The target is a histidine phosphotransferase from a Flavobacteriaceae bacterium.

Target sequence: MAYDLKQVEELADGDNEFKVTLVKAFVEEIPQDIQALEEAVNTKDHALTYQMAHKMKPNFMMFGRSDLMLLALSIEKRGKAEESFDEIAESFKELKAQTSLMIKAIVADFSF

Starting antibody Fv, numbered sequentially along each chain: VH: EVQLVESGGGLIQPGGSLRLSCAASGLTLSDYFMHWVRQAPGKGLEWVSVLAIFGGAAYADSVKGRFTISRNNSKNTLYLQMNSLRAEDTAIYYCARLDDLSLDSWGQGTLVTVSS VL: DIQMTQSPSSVSASVGDRVTITCRASQGIDDLLAWYQQKPGKAPQLLIYAADILESGVPPRFSGSGSGTDFTLTITSLQPEDFASYYCQQTYDMVRLTFGGGTKVEIK

Co-folded model of the target and the binder:
């Protein structure tokens, strides 16, 4: 499952315009967050790595991707513990790939 | 240190209104999903409401239409406006922060008693 | 809403006993379950999140397990400070949270 909108719809409470606004904000914001996280990982900035990974977690949950939320959590914890960037980079590679597929599916479904 | 301090509880007659406040320190409220959870005397925990980071709110069916959750960012304070209060709304009301898939920070609670 | 069924509702136990509390979700929730401890007159405190991850400062005698629909909280050697009420809570739906009915652990 590439994403689901159950929680977005609970917040929108039948307001389709608000729902579309939330979805659009997500597809615009998350690529920027991934880019910032990528830069933090590439420059081996532990603090920025865990801050960006932390920021992204609610978005993944809101769109039904608890697996990506947990992956971001692992990156956050490794960054906070100042662990090697070898393991962080491996997890980030998976996060980036899966987020790209998710965004692509949403863009296709909503005809953005 | 994260601190959440609820206030505004008290004794009110059925049909009355109260506004609960949750003052936060050590965190910025607008960065988190914030929840109200209540506990009737001798009973378990019951979710009441959420205010999402992105805007938007949701409510338990038992309070929808009567309660309104809101936030004042400049005061870093969460609110629960409770209207048309009923005896079954009698409870300790907690505000709590959702972080890392859990309610990791709770206030001490404020008691609301709805009685004739 | 996701229904959380918690059992037992109470248990009488002695210091040193092993105590097991179970929680069942009405649908699959992956490992998105938290456990809370609440002492009389106090707010709940987080013990475990993501089914099996201990919150900082929680003693290792507490453990969580399970995934999908069936979850367990275990206290391997009950201590005097562990006599409290325990609640499970799903976080699969972070908008509409739901709690188990609670388990009161009492001194025998």
């Amino acid at each position: 499952m590439a994403y689901d909108l159950k929680q977005v719809e609970e917040l929108a409470d039948g307001d389709n315009e608000f729902k579309v606004t939330l979805v659009k904000a997500f597809v615009e914001e998350i690529p920027q967050d991934i880019q910032a996280l990528e830069e933090a990982v590439n420059t081996k900035d532990h603090a920025l790595t865990y801050q960006m990974a932390h920021k992204m977690k609610p978005n993944f949950m809101m769109f039904g991707r608890s697996d990506l939320m947990l992956l971001a959590l692992s990156i956050e914890k490794r960054g906070k513990a100042e662990e090697s960037f070898d393991e962080i980079a491996e997890s980030f590679k998976e996060l980036k790939a899966q987020t790209s597929l998710m965004i692509k599916a949403i863009v296709a479904d909503f005809s953005f | 240190e994260v601190q959440l301090v609820e206030s505004g509880g008290g004794l009110i007659q059925p049909g009355g209104s109260l506004r609960l406040s949750c003052a936060a320190s050590g965190l910025t409220l607008s960065d988190y999903f914030m929840h109200w959870v209540r506990q009737a005397p001798g009973k378990g925990l019951e979710w009441v409401s959420v205010l999402a980071i992105f805007g938007g709110a949701a409510y338990a069916d038992s309070v929808k239409g009567r309660f309104t959750i809101s936030r004042n960012n400049s005061k870093n304070t969460l609110y629960l406006q409770m209207n048309s209060l009923r005896a079954e709304d009698t409870a300790i009301y907690y505000c709590a922060r959702l972080d890392d898939l859990s309610l990791d920070s709770w206030g001490q609670g404020t008691l609301v008693t709805v009685s004739s | 809403d996701i229904q959380m069924t918690q059992s037992p509702s109470s248990v009488s136990a002695s210091v040193g006993d092993r105590v097991t509390i179970t929680c069942r979700a009405s649908q699959g929730i992956d490992d998105l379950l938290a456990w809370y401890q609440q002492k009389p007159g106090k707010a709940p405190q987080l013990l475990i999140y993501a089914a099996d991850i201990l919150e900082s400062g929680v003693p290792p005698r507490f453990s969580g397990s399970g995934s999908g629909t069936d979850f367990t909280l275990t206290i391997t050697s009950l201590q005097p400070e562990d006599f409290a009420s325990y609640y499970c809570q799903q976080t699969y739906d972070m908008v509409r949270l739901t709690f188990g009915g609670g388990t009161k652990v009492e001194i025998k």

All structures and outcomes here are computed by a structural model, so they are plausible but untested by measurement.

Q: What do heavy F33I in CDR-H1 and light Y92W in CDR-L3 do to the starting design?

A: The pair is predicted to be damaging. Heavy Phe33 rests against target Met62, which the smaller isoleucine hardly reaches. Light Trp92 keeps the backbone hydrogen bond to target Gln7. Lost packing is a plausible cause, though the replacements are not tested separately.

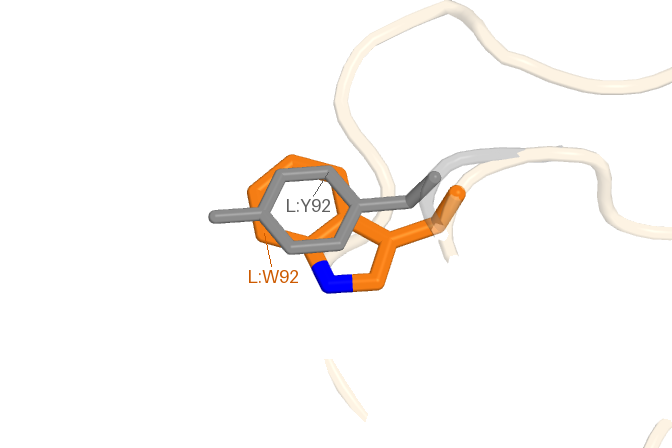
Light Y92W, with no target residue near enough to draw; close-ups show old side chains in gray, new ones in orange and target residues in blue. In every panel, a dashed line is a polar contact in that particular model; some don't hold up in repeat predictions, and the text doesn't count them.

Q: How does the starting design take heavy L101W in CDR-H3, with light D93T and V95A in CDR-L3?

A: The calculation strongly disfavors it and cannot place the antibody reliably. Originally, heavy Leu101 packs against target Met61 and Met69, light Val95 covers target Gln7, Leu11 and Met62, and light Asp93 lies near the like-charged target Glu10. Tryptophan may crowd one patch while alanine underfills another, but there are no dependable new contacts to check.

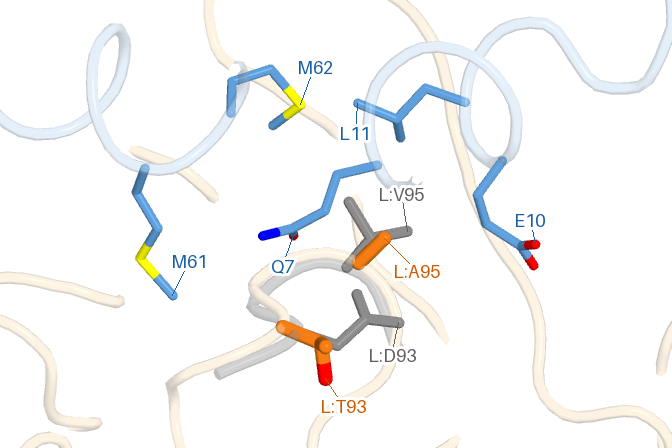
Light V95A and D93T, with target Gln7, Glu10, Leu11, Met61 and Met62.

Q: What about heavy F54K in CDR-H2 together with heavy L101M?

A: This is predicted to be advantageous, and it becomes the best design so far. Heavy Phe54 lay against target Leu22 and Asn59. Lysine runs its hydrocarbon stem along target Leu22, Ala25 and Phe26 and ends in a salt bridge with Glu29, which suits a greasy patch with an acidic edge. Heavy Met101 retains contact with target Met61, while heavy Asp99 and Asp100 gain hydrogen bonds to target His54. The replacements share the credit.

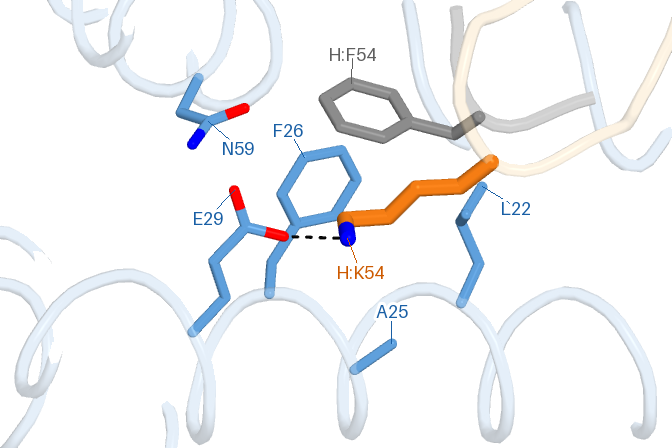
Heavy F54K, with target Leu22, Ala25, Phe26, Glu29 and Asn59.

Q: Suppose two aspartates become amides, through heavy D100N in CDR-H3 and light D30N in CDR-L1?

A: The result is disfavored relative to the best design so far. Heavy Asn100 still bonds to target His54 and escapes the repulsion from target Glu76, but gives up the salt bridge to Lys57. Light Asn30 preserves the hydrogen bond to target Ser66. The trade in charge may be unprofitable in this setting.

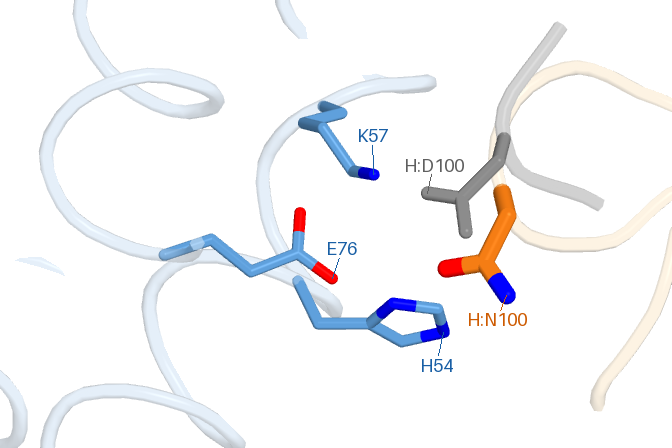
Heavy D100N, with target His54, Lys57 and Glu76.

Q: How do heavy G56E in CDR-H2 and light L32V in CDR-L1 fare?

A: Together they are predicted to be damaging. Light Val32 meets target Met61 and Met69, as leucine did. Heavy Gly56 only grazed target Leu11 and Phe18, whereas glutamate presses against them and Leu22, and heavy Lys54 loses target Ala25. A carboxylate is probably ill suited to this hydrophobic spot, and any side chain might disturb the loop.

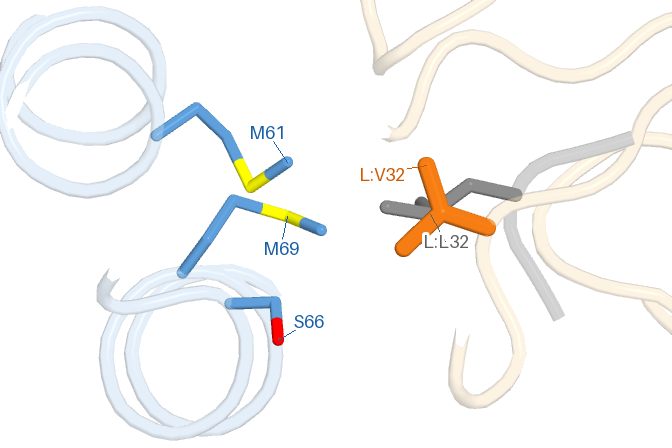
Light L32V, with target Met61, Ser66 and Met69.

Q: Does anything change with heavy A57I in CDR-H2 and light Y92F?

A: Both are predicted to be tolerated, with no clear gain, so neither is kept. Heavy Ile57 stays at the fringe of target Glu10 and Leu11, like alanine. Light Phe92 retains the backbone bond to target Gln7, suggesting that the tyrosine hydroxyl contributes little.

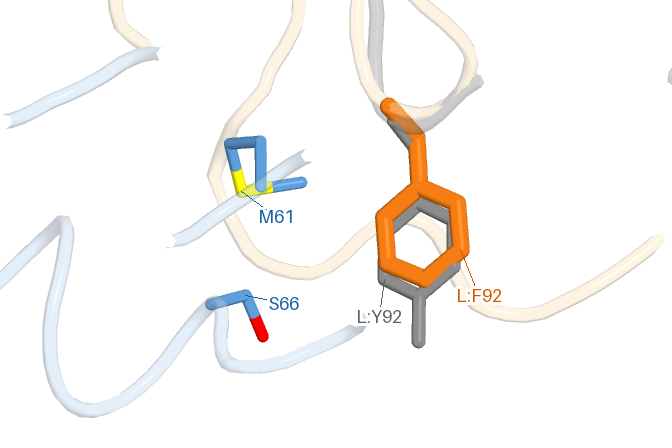
Light Y92F, with target Met61 and Ser66.

Q: What happens with heavy K54G and light L32Q?

A: The design is predicted to be severely damaging. Heavy Gly54 loses the salt bridge to target Glu29 and nearly all the packing along Leu22, Ala25 and Phe26. Polar light Gln32 withdraws from target Met69 and only brushes Met61 and Ser66. Hydrophobic contact thins at both sites, so either could be responsible.

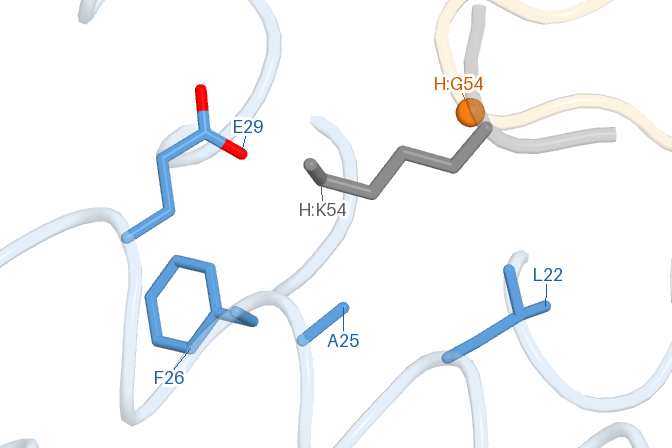
Heavy K54G, with target Leu22, Ala25, Phe26 and Glu29.

Q: Can the CDR-H3 aspartates be exchanged through heavy D99H and D100R?

A: The calculation strongly disfavors the exchange. Heavy His99 keeps a hydrogen bond to target His54 and adds packing there. Heavy Arg100 also leans on His54, but loses its hydrogen bond to it and the salt bridge to target Lys57, and brings positive charge near target Lys80. A surface bearing these lysines probably resists a cation.

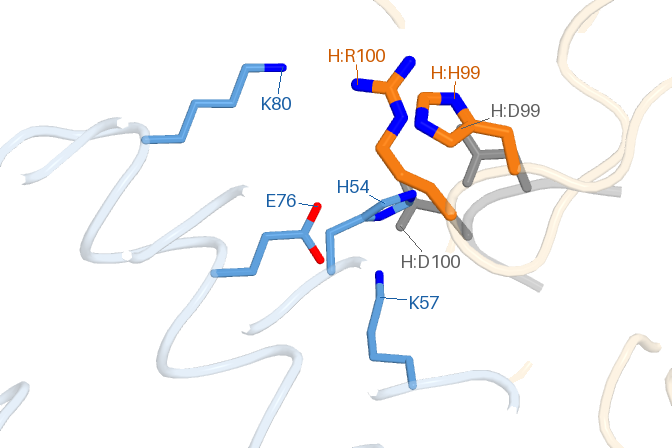
Heavy D100R and D99H, with target His54, Lys57, Glu76 and Lys80.

Q: What if heavy D100N is paired with light L32V?

A: This combination is favored by the calculation and becomes the best design so far. Heavy Asn100 hydrogen-bonds to target His54 and Lys57, so the lysine keeps a partner without an acid sitting beside target Glu76. Light Val32 touches target Met61 and Met69 more lightly than leucine, and heavy Ala58 takes over from light Arg96 in packing against target Glu10. Each replacement appeared earlier in a disfavored pair, so its companions evidently matter.

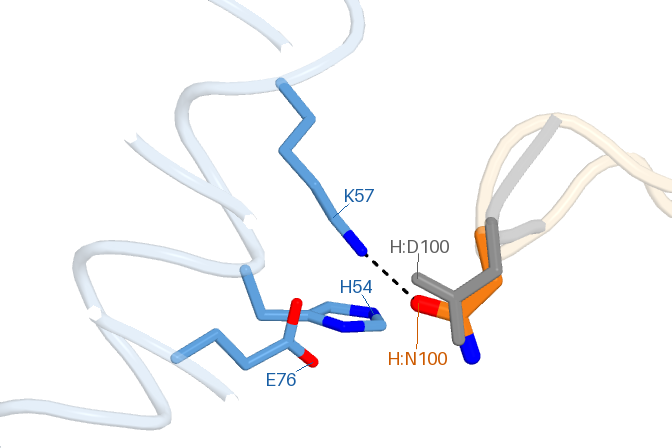
Heavy D100N, with target His54, Lys57 and Glu76.

Q: What follows from heavy D99T and light D30S?

A: The predicted damage is large. Heavy Thr99 loses the hydrogen bond to target His54, as does its neighbor Asn100, and light Ser30 loses the one to target Ser66. These hydroxyl side chains may be too short to reach the partners that aspartate reached.

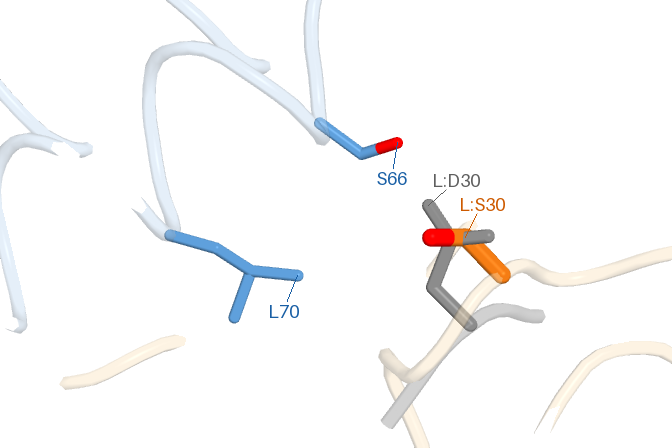
Light D30S, with target Ser66 and Leu70.

Q: How does the design respond to light I53N in CDR-L2, with light D93N and V95T?

A: The set is predicted to be tolerated, about level with the best design so far, and is not kept. Light Asn53 hydrogen-bonds to target Lys77, where isoleucine simply packed. Light Asn93 settles against target Gln7, which aspartate only skimmed. Light Thr95, shaped like valine, keeps the contacts with target Gln7, Glu10 and Leu11, though its hydroxyl may suit the leucine less well.

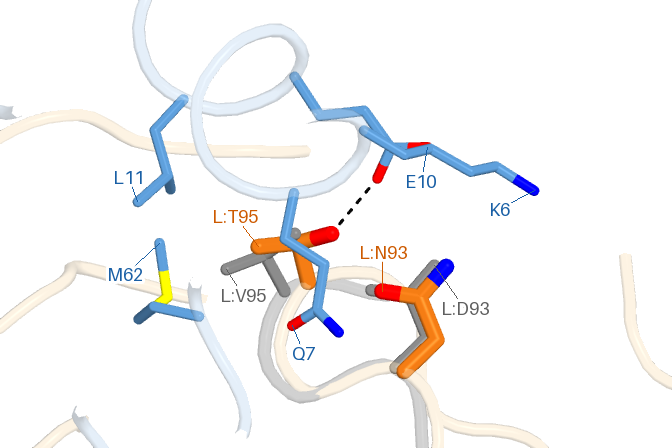
Light V95T and D93N, with target Lys6, Gln7, Glu10, Leu11 and Met62.

Q: And heavy G55D in CDR-H2, with light T91Y and Y92D in CDR-L3?

A: These are strongly disfavored. Light Asp92 keeps the backbone bond to target Gln7 but lacks the ring that lay on target Met61 and Ser66. Light Tyr91, like threonine, scarcely meets Met61. Heavy Asp55 puts a charge near target Phe18, and adjacent heavy Lys54 slips off target Ala25 and Phe26. Either loop could account for the decline.

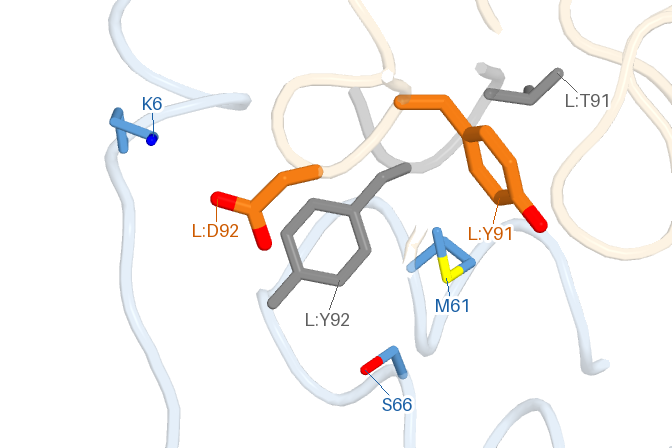
Light Y92D and T91Y, with target Lys6, Met61 and Ser66.

Q: What comes of heavy A52W in CDR-H2 and light M94I in CDR-L3?

A: The model predicts heavy damage. Heavy Trp52 extends alanine's contact with target Leu11 to Leu22 and Met62. Light Ile94 keeps methionine's backbone bond to target Gln7 and its packing against Pro58, Met61 and Met62. Heavy Ala58 leaves target Glu10, but contacts mostly grow and do not explain the result. Strain from a bulky ring or a branched side chain is one possibility.

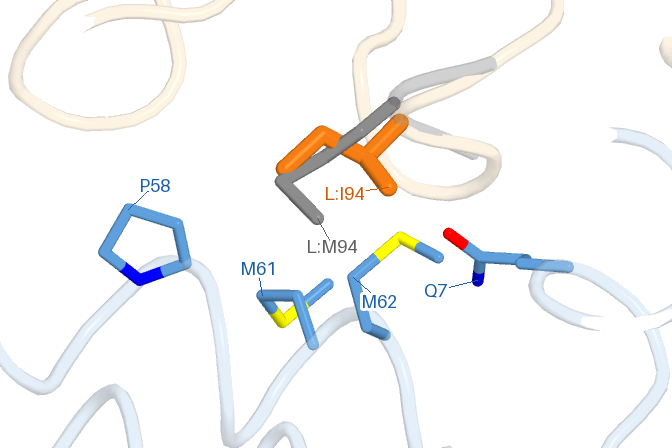
Light M94I, with target Gln7, Pro58, Met61 and Met62.

Q: What if three light-chain positions become asparagine, through D30N, I53N and D93N?

A: The trio is predicted to be advantageous, giving a new best design so far. Light Asn30 keeps the hydrogen bond to target Ser66 and adds packing against Leu70. Light Asn53 bonds to target Lys77, light Asn93 rests on target Gln7, and light Val32 sits closer to target Met61 and Met69. Neutral amides may fit better near target Asp67 and Glu10. Since I53N and D93N made no headway alongside V95T, the difference lies in adding D30N, retaining light Val95, or both.

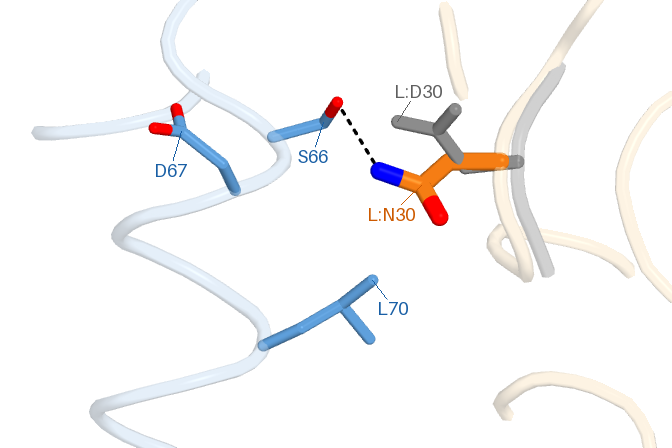
Light D30N, with target Ser66, Asp67 and Leu70.

Q: How do heavy N100T and light N30Y compare?

A: They are disfavored by the calculation. Heavy Thr100 packs against target Lys57, Pro58 and Met69 but forfeits the hydrogen bonds to His54 and Lys57. Light Tyr30 spreads over target Ser66, Asp67 and Leu70 without bonding to the serine. Extra packing apparently cannot make up for the lost polar pairing.

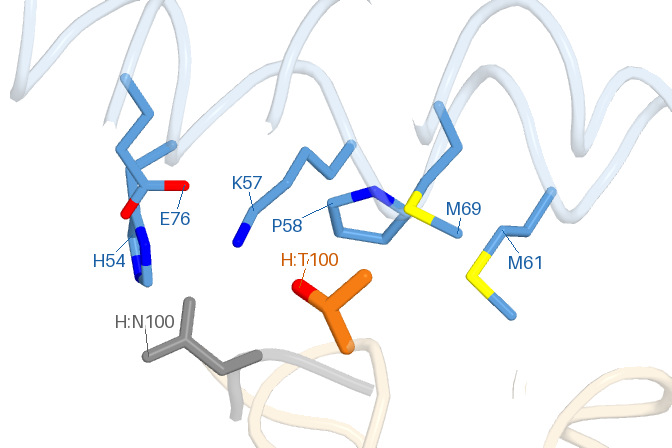
Heavy N100T, with target His54, Lys57, Pro58, Met61, Met69 and Glu76.

Q: What is the effect of heavy K54G and G56E with light Y92I?

A: It is predicted to be very damaging. Heavy Gly54 has no lasting contact with the target, abandoning the Leu22 patch and Glu29. Heavy Glu56 again sets a charge against target Leu11 and Phe18. Light Ile92 keeps the backbone bond to target Gln7 and packs against Met61 and Ser66, so suspicion falls mainly on the heavy replacements.

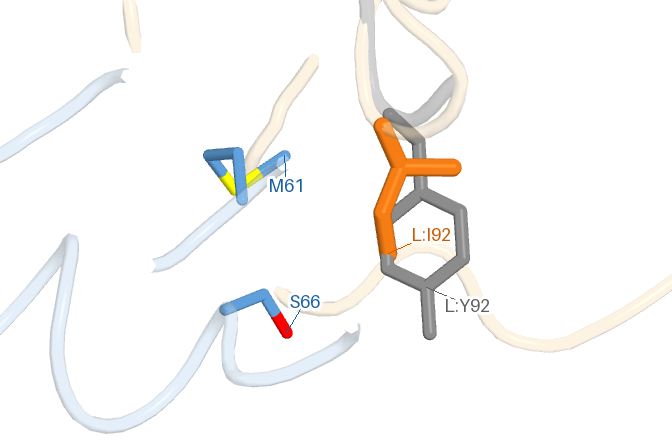
Light Y92I, with target Met61 and Ser66.

Q: How about heavy G56L and A57S, side by side in CDR-H2?

A: The calculation strongly disfavors them. Heavy Leu56 packs against target Leu11, Phe18 and Leu22, a seemingly natural match, while heavy Ser57 remains peripheral. Yet heavy Lys54 loses target Ala25, light Asn30 loses target Leu70, and light Val32 loses target Met69. Designs with either glutamate or leucine at heavy 56 suffer, hinting that the loop needs glycine's small size or backbone freedom.

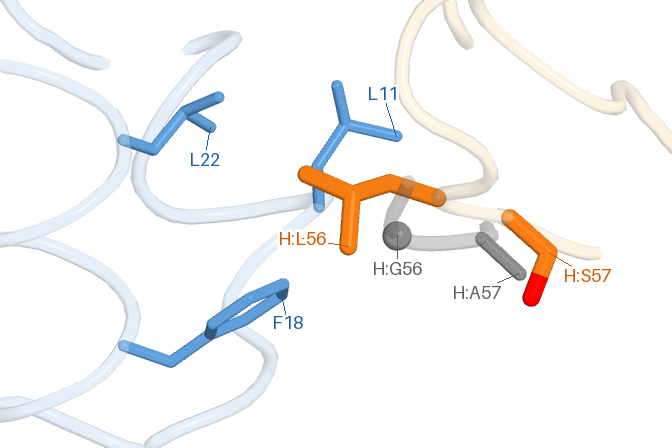
Heavy G56L and A57S, with target Leu11, Phe18 and Leu22.

Q: What do heavy N100G and light V32T do?

A: They are predicted to be damaging and are not kept. Heavy Gly100 bonds to target Lys57 through its backbone but cannot hold His54. The more polar light Thr32 stays on target Met69 and loses Met61, while light Tyr92 leaves target Ser66. Both replacements remove chemistry that seems matched to its site.

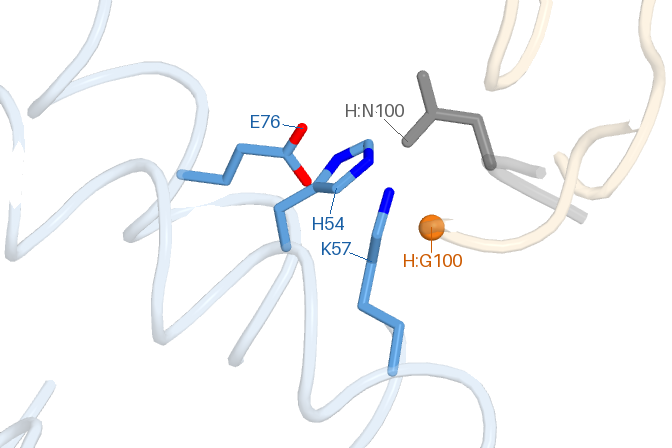
Heavy N100G, with target His54, Lys57 and Glu76.

The best design overall carries heavy F54K, D100N and L101M with light D30N, L32V, I53N and D93N. The calculation favors it strongly over the start and models its interface with confidence.

Its sequence: VH: EVQLVESGGGLIQPGGSLRLSCAASGLTLSDYFMHWVRQAPGKGLEWVSVLAIKGGAAYADSVKGRFTISRNNSKNTLYLQMNSLRAEDTAIYYCARLDNMSLDSWGQGTLVTVSS VL: DIQMTQSPSSVSASVGDRVTITCRASQGINDVLAWYQQKPGKAPQLLIYAADNLESGVPPRFSGSGSGTDFTLTITSLQPEDFASYYCQQTYNMVRLTFGGGTKVEIK

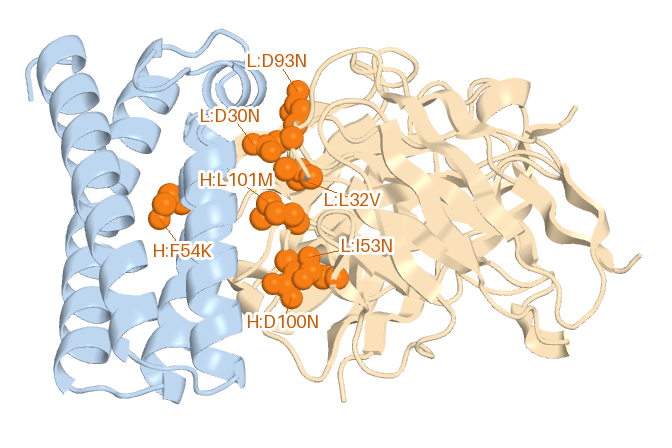
The whole final complex, with the target in pale blue, the antibody in pale orange and side chains that differ from the start as orange spheres.

The predictions favor hydrophobic cover for the target's methionines: heavy Phe33 on Met62, heavy Met101 and light Val32 on Met61 and Met69, and light Met94 across Pro58, Met61 and Met62. Light Val95 and a small heavy Ala52 cover target Leu11. At heavy 54, they favor a long, positively tipped side chain that crosses target Leu22, Ala25 and Phe26 to reach Glu29.

Around these patches, they favor polar groups with enough reach: heavy Asp99 for target His54, heavy Asn100 for target His54 and Lys57, light Asn30 for target Ser66, and light Asn53 for target Lys77. Target Gln7 takes backbone bonds from light 92 and 94, while heavy Lys64 and light Arg96 form salt bridges with target Asp13 and Glu10, respectively.

They disfavor designs that strip heavy Lys54, add side chains at heavy Gly55 or Gly56, put tryptophan at heavy 52 or 101, place arginine at heavy 100, or make light 32 polar. Because the replacements come in groups, these preferences are inferences about combinations, and more contact alone does not ensure better predicted binding.